# Designing an antibody against the DRBM domain of ribonuclease 3

The target is the DRBM domain of ribonuclease 3 from Ehrlichia chaffeensis.

Target sequence: DAKTILQELVQGKRLPAPAYHTIDKSGPDHNPTFTVEVRIPSYQAIQATGHNKKLAEQKAASLMLNQIHN

Starting antibody Fv, numbered sequentially along each chain: VH: QVQLQQSGPRLVRPSQTLSLTCAISGDSVSSSSGAWSWIRQSPSRGLEWLGRTYVQNGWWNDYAVSVKSRITVNPDTSRNQFTLQLNSVTPEDTALYYCARELGDGDPVDGAFDYWGQGTLVTVSS VL: QSALTQPASVSGSPGQSITISCTGTSSGGGGNYLVSWYQQHPDKAPKVLLYEVSKRPSGVSSRFSGSKSGNTASLTISGLQAEDQADYHCSSLQSGGIVVFGGGTKLTVL

Computed backbone of the complex, before any changes:
């Protein structure tokens, strides 16, 4: 999955594992939206949303992989 | 019981570096459950968060935009403390400086400061 | 990054409830989830009252409660007491791990 791929990529670059922080939770309790931010040293931080933290993290990791490939 | 004890000079001349130290007891600077911040307070600007250091699969630093070009916050694991260095100070850096522990439910980067040092009033003057 | 706006002062009588507001964020639709509130008496360090909008640390009186609606967080102090006279600050965690504080509110108990 994207989180695992990203972790292996940064490890190969001798960088710390990516850091993930939940910065928002919105919407009704039965259908929340979480916003998560992923950070890697020297790269612009990327946010993504999801219906749970795990999904938001996977989306953030996927977007970060796209940034690194470009 | 966590306690934060500050030390450092109270008078700094313009263009010099302000250096302060925060010694930690009852917790570890290298614990992944906390983050360690410097915050200052002045009558004209109120409370200002300056920066932090913390561990999350390696060491991280975050700095306020207003001081990012001049600030360094470093952990010292052997002495269980962390430091503030603020370069090229001006009289506008005169303030009461606090160190603080940051907490959160599972993520130390939360913006919540549960333990504060005693404060150090630093005057920047010729 | 955005400033957090608090009223400069509020007042109340013992036994009343008062509310202090904290408004504003520039972070895209979200930055107010991680709002904290602090009480500060003269010549003392701030003391955290609430974090993550409404969570109360151990040892903080249940008279202090918090809520959020849109971009405005609120601190409510019920059963106002003389010792509640202090400055009150809000803070918010923003993108990039940036923390911003409000300008502070002076509470006078009459």
């Amino acid at each position: 999955d994207a989180k695992t791929i990203l972790q292996e990529l940064v490890q190969g670059k001798r960088l710390p594992a990516p850091a993930y922080h939940t910065i928002d939770k919105s919407g009704p309790d039965h259908n929340p939206t979480f916003t998560v931010e992923v950070r890697i040293p020297s790269y612009q931080a990327i946010q993504a949303t999801g219906h749970n933290k795990k999904l938001a993290e996977q989306k953030a990791a996927s977007l970060m992989l796209n940034q690194i490939h470009n | 019981q966590v306690q934060l004890q500050q030390s450092g000079p109270r008078l700094v001349r313009p263009s010099q570096t302000l250096s302060l130290t925060c010694a930690i007891s009852g917790d570890s600077v290298s614990s992944s459950s906390g983050a360690w911040s410097w915050i200052r307070q002045s009558p004209s600007r109120g409370l200002e968060w300056l920066g932090r250091t913390y561990v999350q699969n390696g060491w991280w630093n975050d700095y306020a935009v207003s001081v990012k070009s001049r600030i360094t916050v470093n952990p010292d694991t052997s002495r269980n403390q962390f430091t503030l260095q603020l370069n090229s100070v001006t009289p506008e850096d005169t303030a009461l400086y606090y160190c603080a522990r940051e907490l959160g439910d599972g993520d130390p980067v939360d913006g919540a400061f549960d333990y504060w040092g005693q404060g150090t009033l630093v005057t920047v003057s010729s | 990054q955005s400033a957090l706006t608090q009223p400069a002062s509020v007042s109340g009588s013992p036994g009343q409830s008062i509310t202090i507001s904290c408004t504003g964020t520039s972070s895209g639709g979200g930055g107010n989830y991680l709002v904290s509130w602090y009480q500060q008496h003269p010549d003392k360090a701030p003391k955290v009252l609430l974090y993550e909008v409404s969570k109360r640390p151990s040892g903080v009186s249940s008279r202090f409660s918090g809520s959020k609606s849109g971009n405005t967080a609120s601190l409510t102090i019920s059963g106002l007491q003389a010792e509640d006279q202090a400055d009150y600050h809000c803070s918010s965690l923003q993108s990039g791990g940036i923390v911003v504080f409000g300008g502070g509110t002076k509470l006078t108990v009459l």

All structures and binding effects described here are predicted by computation, and none has been measured in a laboratory.

## Loops facing the target's Ala17 to Asp24

The first candidate puts arginine in place of heavy-chain Gln56, and predicted affinity falls. The glutamine rests against the target's Ala19 and hydrogen-bonds to the backbone of its Tyr20. Arginine is longer and charged, so it may fit that spot poorly, though this complex cannot be modelled reliably enough to check. The starting design remains the incumbent, the best so far and the one the next candidate builds on.

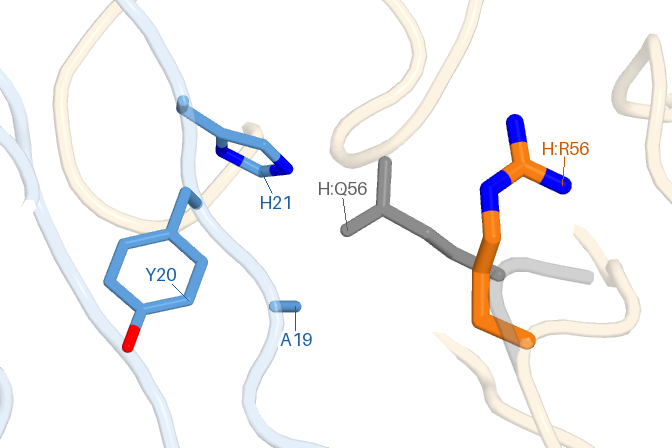
Arginine (orange) in place of heavy-chain Gln56 (gray), with the target's Ala19, Tyr20 and His21 in blue. The close-ups each come from a single predicted structure, whose polar contacts are dashed; the text counts only contacts that most of the models share.

With arginine in place of light-chain Gly30, predicted affinity stays about the same. The glycine only grazes the target's Asp24, and the arginine finds no lasting partner despite that nearby negative charge. Elsewhere, light-chain Leu34 and Leu93 pick up contacts with the target's Asp24 and Ile23, respectively, to no clear benefit. The replacement is dropped.

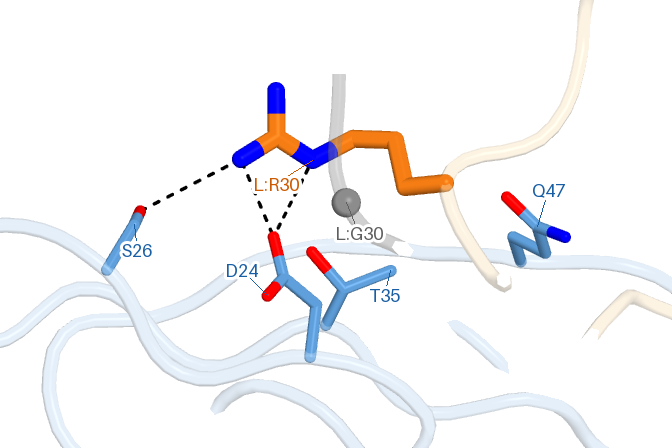
Arginine in place of light-chain Gly30, with the target's Asp24, Ser26, Thr35 and Gln47.

Next comes serine in place of both heavy-chain Asn57 and heavy-chain Val109. Predicted affinity falls, and the incumbent stands. The asparagine lies against the target's Ala17 and the valine against its His21. Smaller serines could loosen either contact, but the candidate yields no dependable structure, and the two effects cannot be separated.

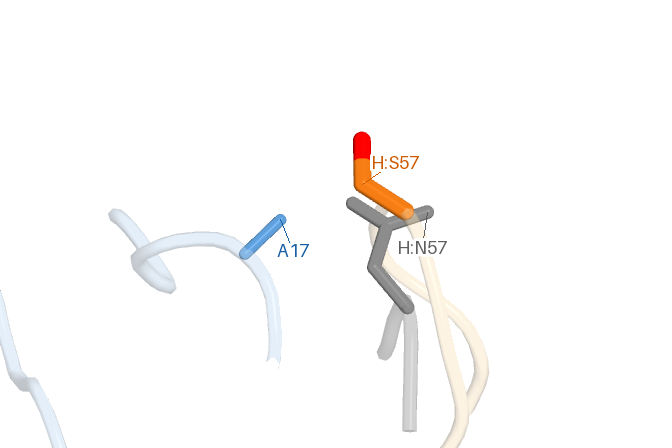
Serine in place of heavy-chain Asn57, with the target's Ala17.

## The CDR3 loops over the target's His21 and Glu37

Asparagine in place of light-chain Gly96 makes predicted affinity rise. The glycine uses its backbone to hydrogen-bond with the target's Glu37 and Arg39, and the asparagine keeps only the bond to Glu37, so the contacts do not explain the gain. One possibility is that exchanging a flexible glycine steadies the loop. This candidate becomes the incumbent, and light-chain Asn96 is carried forward.

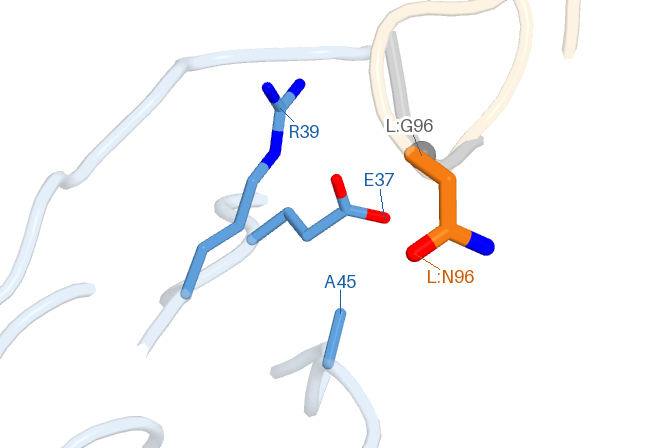
Asparagine in place of light-chain Gly96, with the target's Glu37, Arg39 and Ala45.

One position along, tyrosine in place of light-chain Gly97 makes predicted affinity fall sharply. The glycine just brushes the target's Glu37 and Arg39, and with tyrosine the antibody cannot be placed with any certainty. There may be no room for a ring here, or the loop may need a backbone shape that glycine adopts easily. The glycine stays.

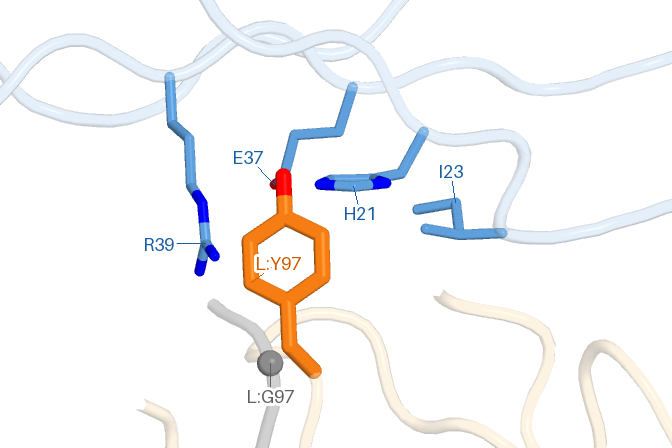
Tyrosine in place of light-chain Gly97, with the target's His21, Ile23, Glu37 and Arg39.

The next candidate has serine in place of heavy-chain Asp107, and its predicted affinity falls steeply. The aspartate both presses against the target's His21 and hydrogen-bonds to it. Serine can form hydrogen bonds too, but it is probably too short to do the same job, although no trustworthy structure is available to show this. The incumbent is unchanged.

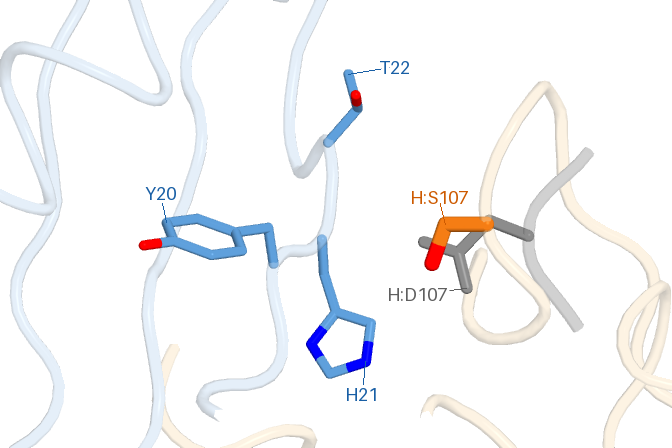
Serine in place of heavy-chain Asp107, with the target's Tyr20, His21 and Thr22.

When histidine goes in place of light-chain Ser95, predicted affinity falls. The serine hydrogen-bonds to the target's Glu37 and Gln47 in the starting design, but only skims them in the incumbent. Histidine leans on Gln47 and hydrogen-bonds to it, which leaves the loss unexplained. A new contact does not guarantee a better design, and the serine is retained.

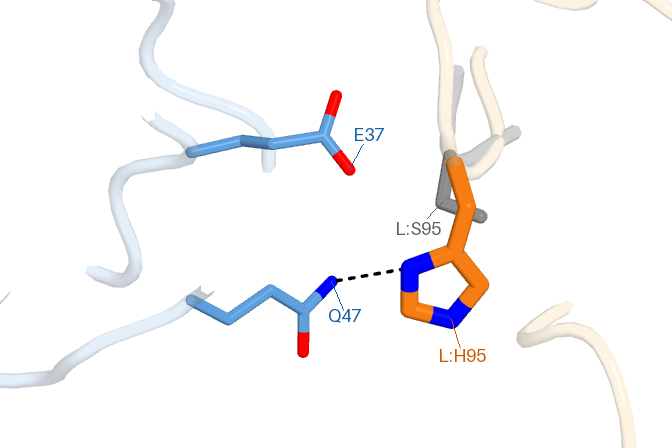
Histidine in place of light-chain Ser95, with the target's Glu37 and Gln47.

Another candidate pairs serine in place of heavy-chain Asp110 with glycine in place of light-chain Asn96. Predicted affinity falls. Neither residue at heavy-chain position 110 holds a contact with the target, and both residues at light-chain position 96 make a backbone hydrogen bond to the target's Glu37. The result fits the earlier preference for asparagine, but an indirect role for the aspartate cannot be excluded. Neither replacement is kept.

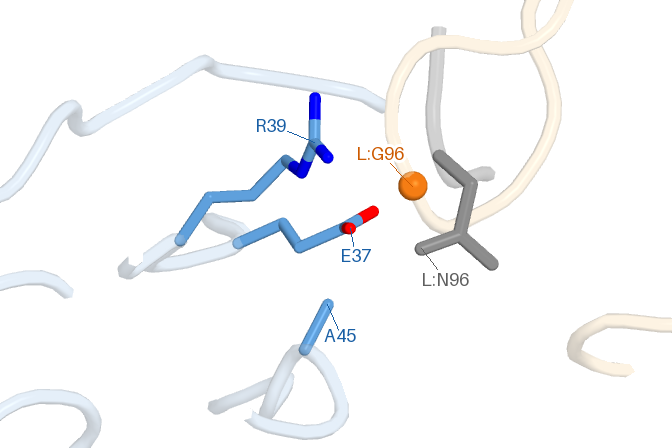
Glycine in place of light-chain Asn96, with the target's Glu37, Arg39 and Ala45.

## Around the target's Arg39

Serine in place of heavy-chain Trp60 brings a large fall in predicted affinity. The tryptophan's broad ring system covers the target's Ala19, Arg39 and Pro41, spanning two separate stretches of the chain. The serine version has no well-defined binding arrangement, plausibly because so small a side chain cannot supply that surface. The incumbent keeps its tryptophan.

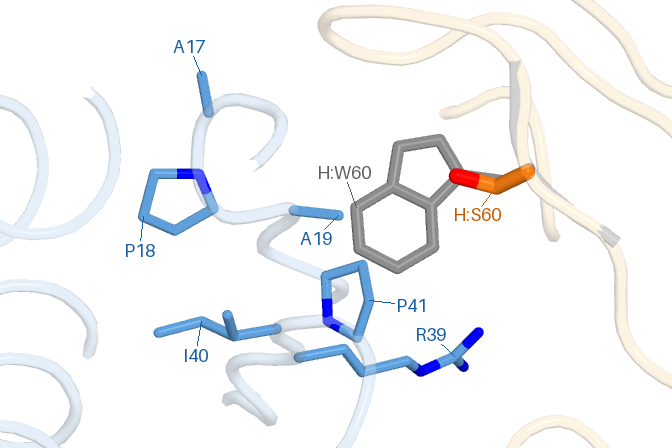
Serine in place of heavy-chain Trp60, overlaid on the incumbent's pose, with target residues including Ala19, Arg39 and Pro41.

With asparagine in place of light-chain Ser95 and tryptophan in place of light-chain Asn96, predicted affinity falls a long way. In the incumbent, this pair offers a light touch on the target's Glu37 and Gln47 and a backbone hydrogen bond to Glu37. The new residues cannot be positioned reliably. Extra bulk may distort the loop, but either replacement could be responsible, and both are discarded.

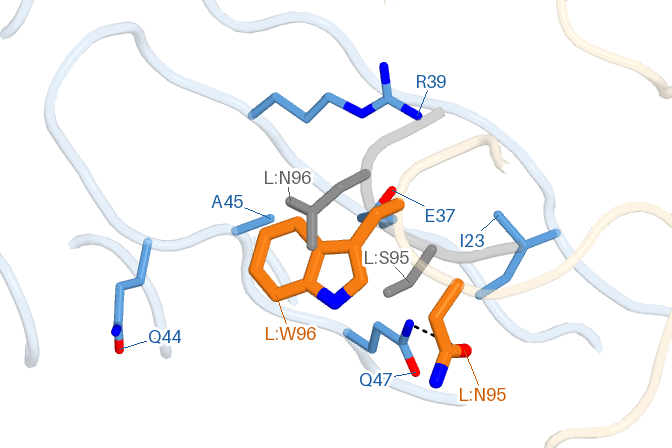
Asparagine in place of light-chain Ser95 and tryptophan in place of light-chain Asn96, with target residues including Glu37, Arg39 and Gln47.

## The CDR1 and CDR3 loops and the strand from His21 to Lys25

Phenylalanine goes in place of light-chain Leu34, and predicted affinity rises sharply. The leucine contacts only the target's Ile23. The phenylalanine lies along the target's Thr22, Ile23, Asp24 and Lys25, and its backbone forms a hydrogen bond with the backbone of Ile23. A flat ring can pack against the carbon portions of even polar residues, and here it seems to seat the loop well enough for the two backbones to pair. The new incumbent carries light-chain Phe34 alongside Asn96.

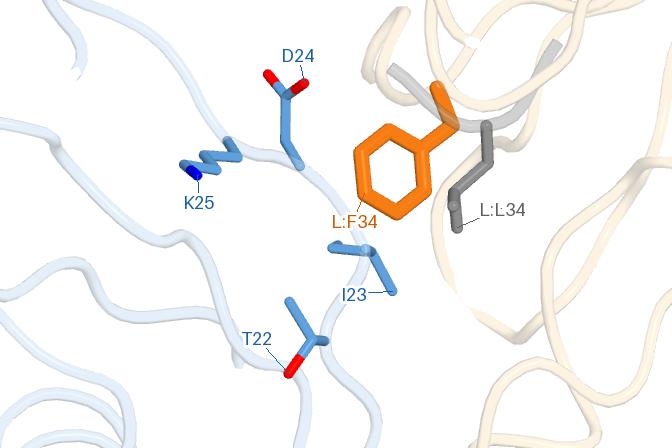
Phenylalanine in place of light-chain Leu34, with the target's Thr22, Ile23, Asp24 and Lys25.

Threonine in place of heavy-chain Ser33 leaves predicted affinity essentially level. Neither residue makes a persistent contact with the target, so the added methyl group presumably has nothing to act on. The serine remains.

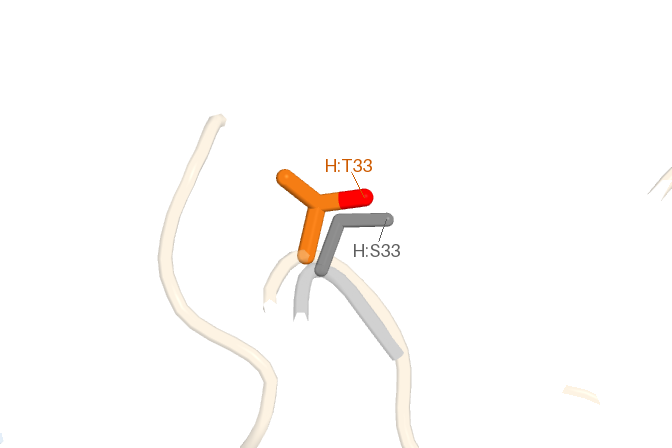
Threonine in place of heavy-chain Ser33, with no target residue near enough to be drawn.

The following candidate combines serine in place of heavy-chain Val109 with glycine in place of light-chain Asn96, and predicted affinity falls heavily. Where the valine sits against the target's His21, the serine hardly reaches His21 or Arg39. The glycine preserves the backbone bond to the target's Glu37, and light-chain Ser95 regains hydrogen bonds to Glu37 and Gln47, evidently without making up the difference. Lost packing on His21 is a plausible cause, but losing the asparagine may also contribute. The incumbent holds.

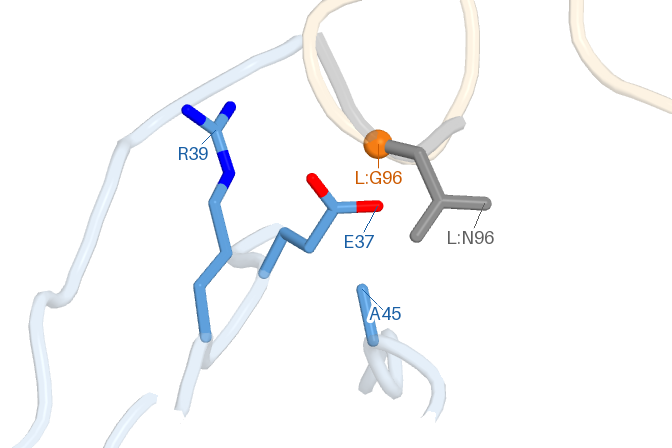
Glycine in place of light-chain Asn96, with the target's Glu37, Arg39 and Ala45.

For valine in place of light-chain Tyr33, the fall in predicted affinity is large. The tyrosine stretches over the target's Ile23, Asp24 and Thr35, while valine makes only glancing contact with the first two. Light-chain Asn32 now meets the target's Asp24, and light-chain Asn96 gains a backbone bond to its Arg39, but these do not compensate. The position appears to need the reach of a ring, and the tyrosine is kept.

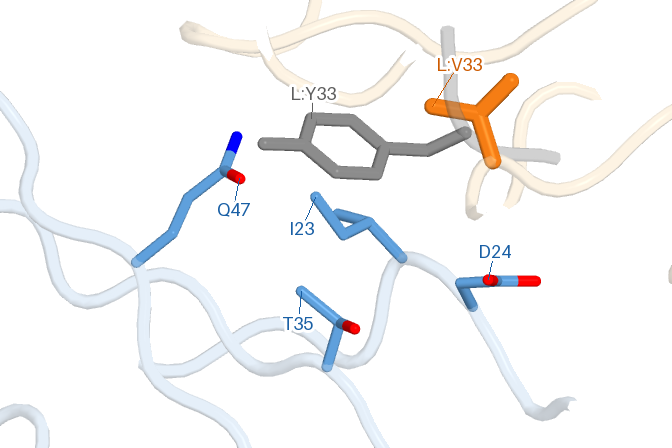
Valine in place of light-chain Tyr33, with the target's Ile23, Asp24, Thr35 and Gln47.

Next is aspartate in place of light-chain Phe34. Predicted affinity falls steeply, and the incumbent stays. The ring's contacts along the target's Thr22 to Lys25 give way to a complex too uncertain to interpret. With phenylalanine ahead of leucine and aspartate faring poorly, this position seems to reward a large nonpolar surface. An acid may also be repelled by the target's Asp24.

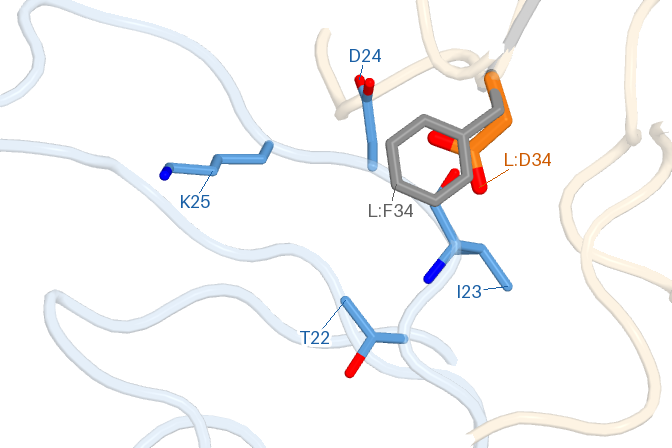
Aspartate in place of light-chain Phe34, overlaid on the incumbent's pose, with the target's Thr22, Ile23, Asp24 and Lys25.

With glutamine in place of heavy-chain Asp107 and tyrosine in place of heavy-chain Val109, predicted affinity rises. The glutamine gives up the aspartate's hydrogen bond to the target's His21, but still packs there, keeps a bond to the backbone of the target's Thr22, and adds packing against that residue. The tyrosine preserves the valine's contact with His21 while adding hydrogen bonds to it and to the target's Arg39.

The neighbours adjust too. Heavy-chain Gln56 takes over from heavy-chain Tyr54 in contacting and hydrogen-bonding to His21, and light-chain Asn96 gains a backbone bond to Arg39. This reorganized network may account for the gain, though neither replacement can be credited alone. Both enter the incumbent.

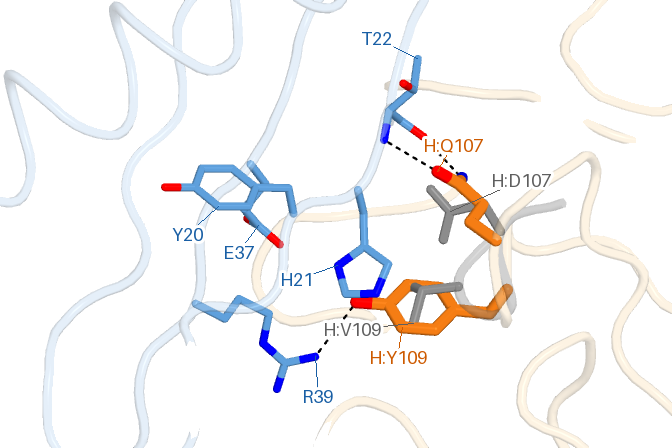
Glutamine in place of heavy-chain Asp107 and tyrosine in place of heavy-chain Val109, with target residues including His21, Thr22 and Arg39.

## The whole interface

That candidate is the best overall. It differs from the start by light-chain Phe34 and Asn96 and heavy-chain Gln107 and Tyr109. Its predicted affinity is far higher than the starting design's, and its interface is modelled with confidence.

Final design: VH: QVQLQQSGPRLVRPSQTLSLTCAISGDSVSSSSGAWSWIRQSPSRGLEWLGRTYVQNGWWNDYAVSVKSRITVNPDTSRNQFTLQLNSVTPEDTALYYCARELGDGQPYDGAFDYWGQGTLVTVSS VL: QSALTQPASVSGSPGQSITISCTGTSSGGGGNYFVSWYQQHPDKAPKVLLYEVSKRPSGVSSRFSGSKSGNTASLTISGLQAEDQADYHCSSLQSNGIVVFGGGTKLTVL

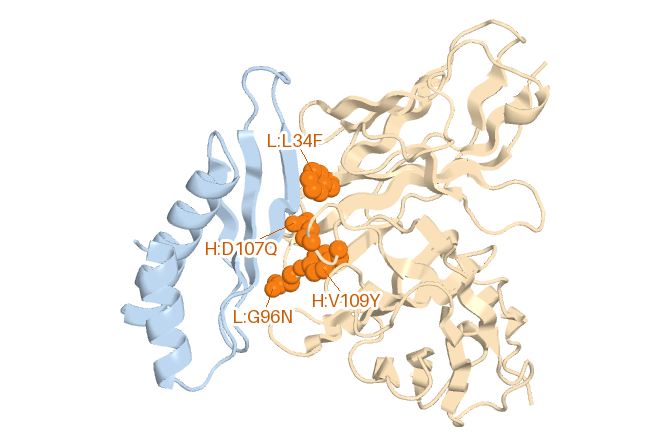
The final complex, with the target in pale blue, the antibody in pale orange and the side chains that differ from the start as orange spheres.

The predictions favor a binder that lays aromatic rings over this target's exposed strands. Heavy-chain Trp60 covers the target's Ala19, Arg39 and Pro41, while light-chain Tyr33 and Phe34 cover the region around its Ile23. Around the target's His21, they favor side chains that both pack and hydrogen-bond: heavy-chain Gln56, and Gln107 with Tyr109 as a pair. Near the target's Glu37, they prefer asparagine to glycine at light-chain position 96, even though the contact runs through the backbone. Modelled salt bridges join heavy-chain Asp62 to the target's Arg39 and light-chain Lys68 to its Asp24, although no candidate tests their worth.

The predictions argue against shrinking the rings at heavy-chain 60 or light-chain 33, placing an acid at light-chain 34, shortening heavy-chain 107 to serine, or putting arginine at heavy-chain 56. Bulk is not welcome everywhere, however: at light-chain positions 95 and 97, they favor keeping the small serine and glycine.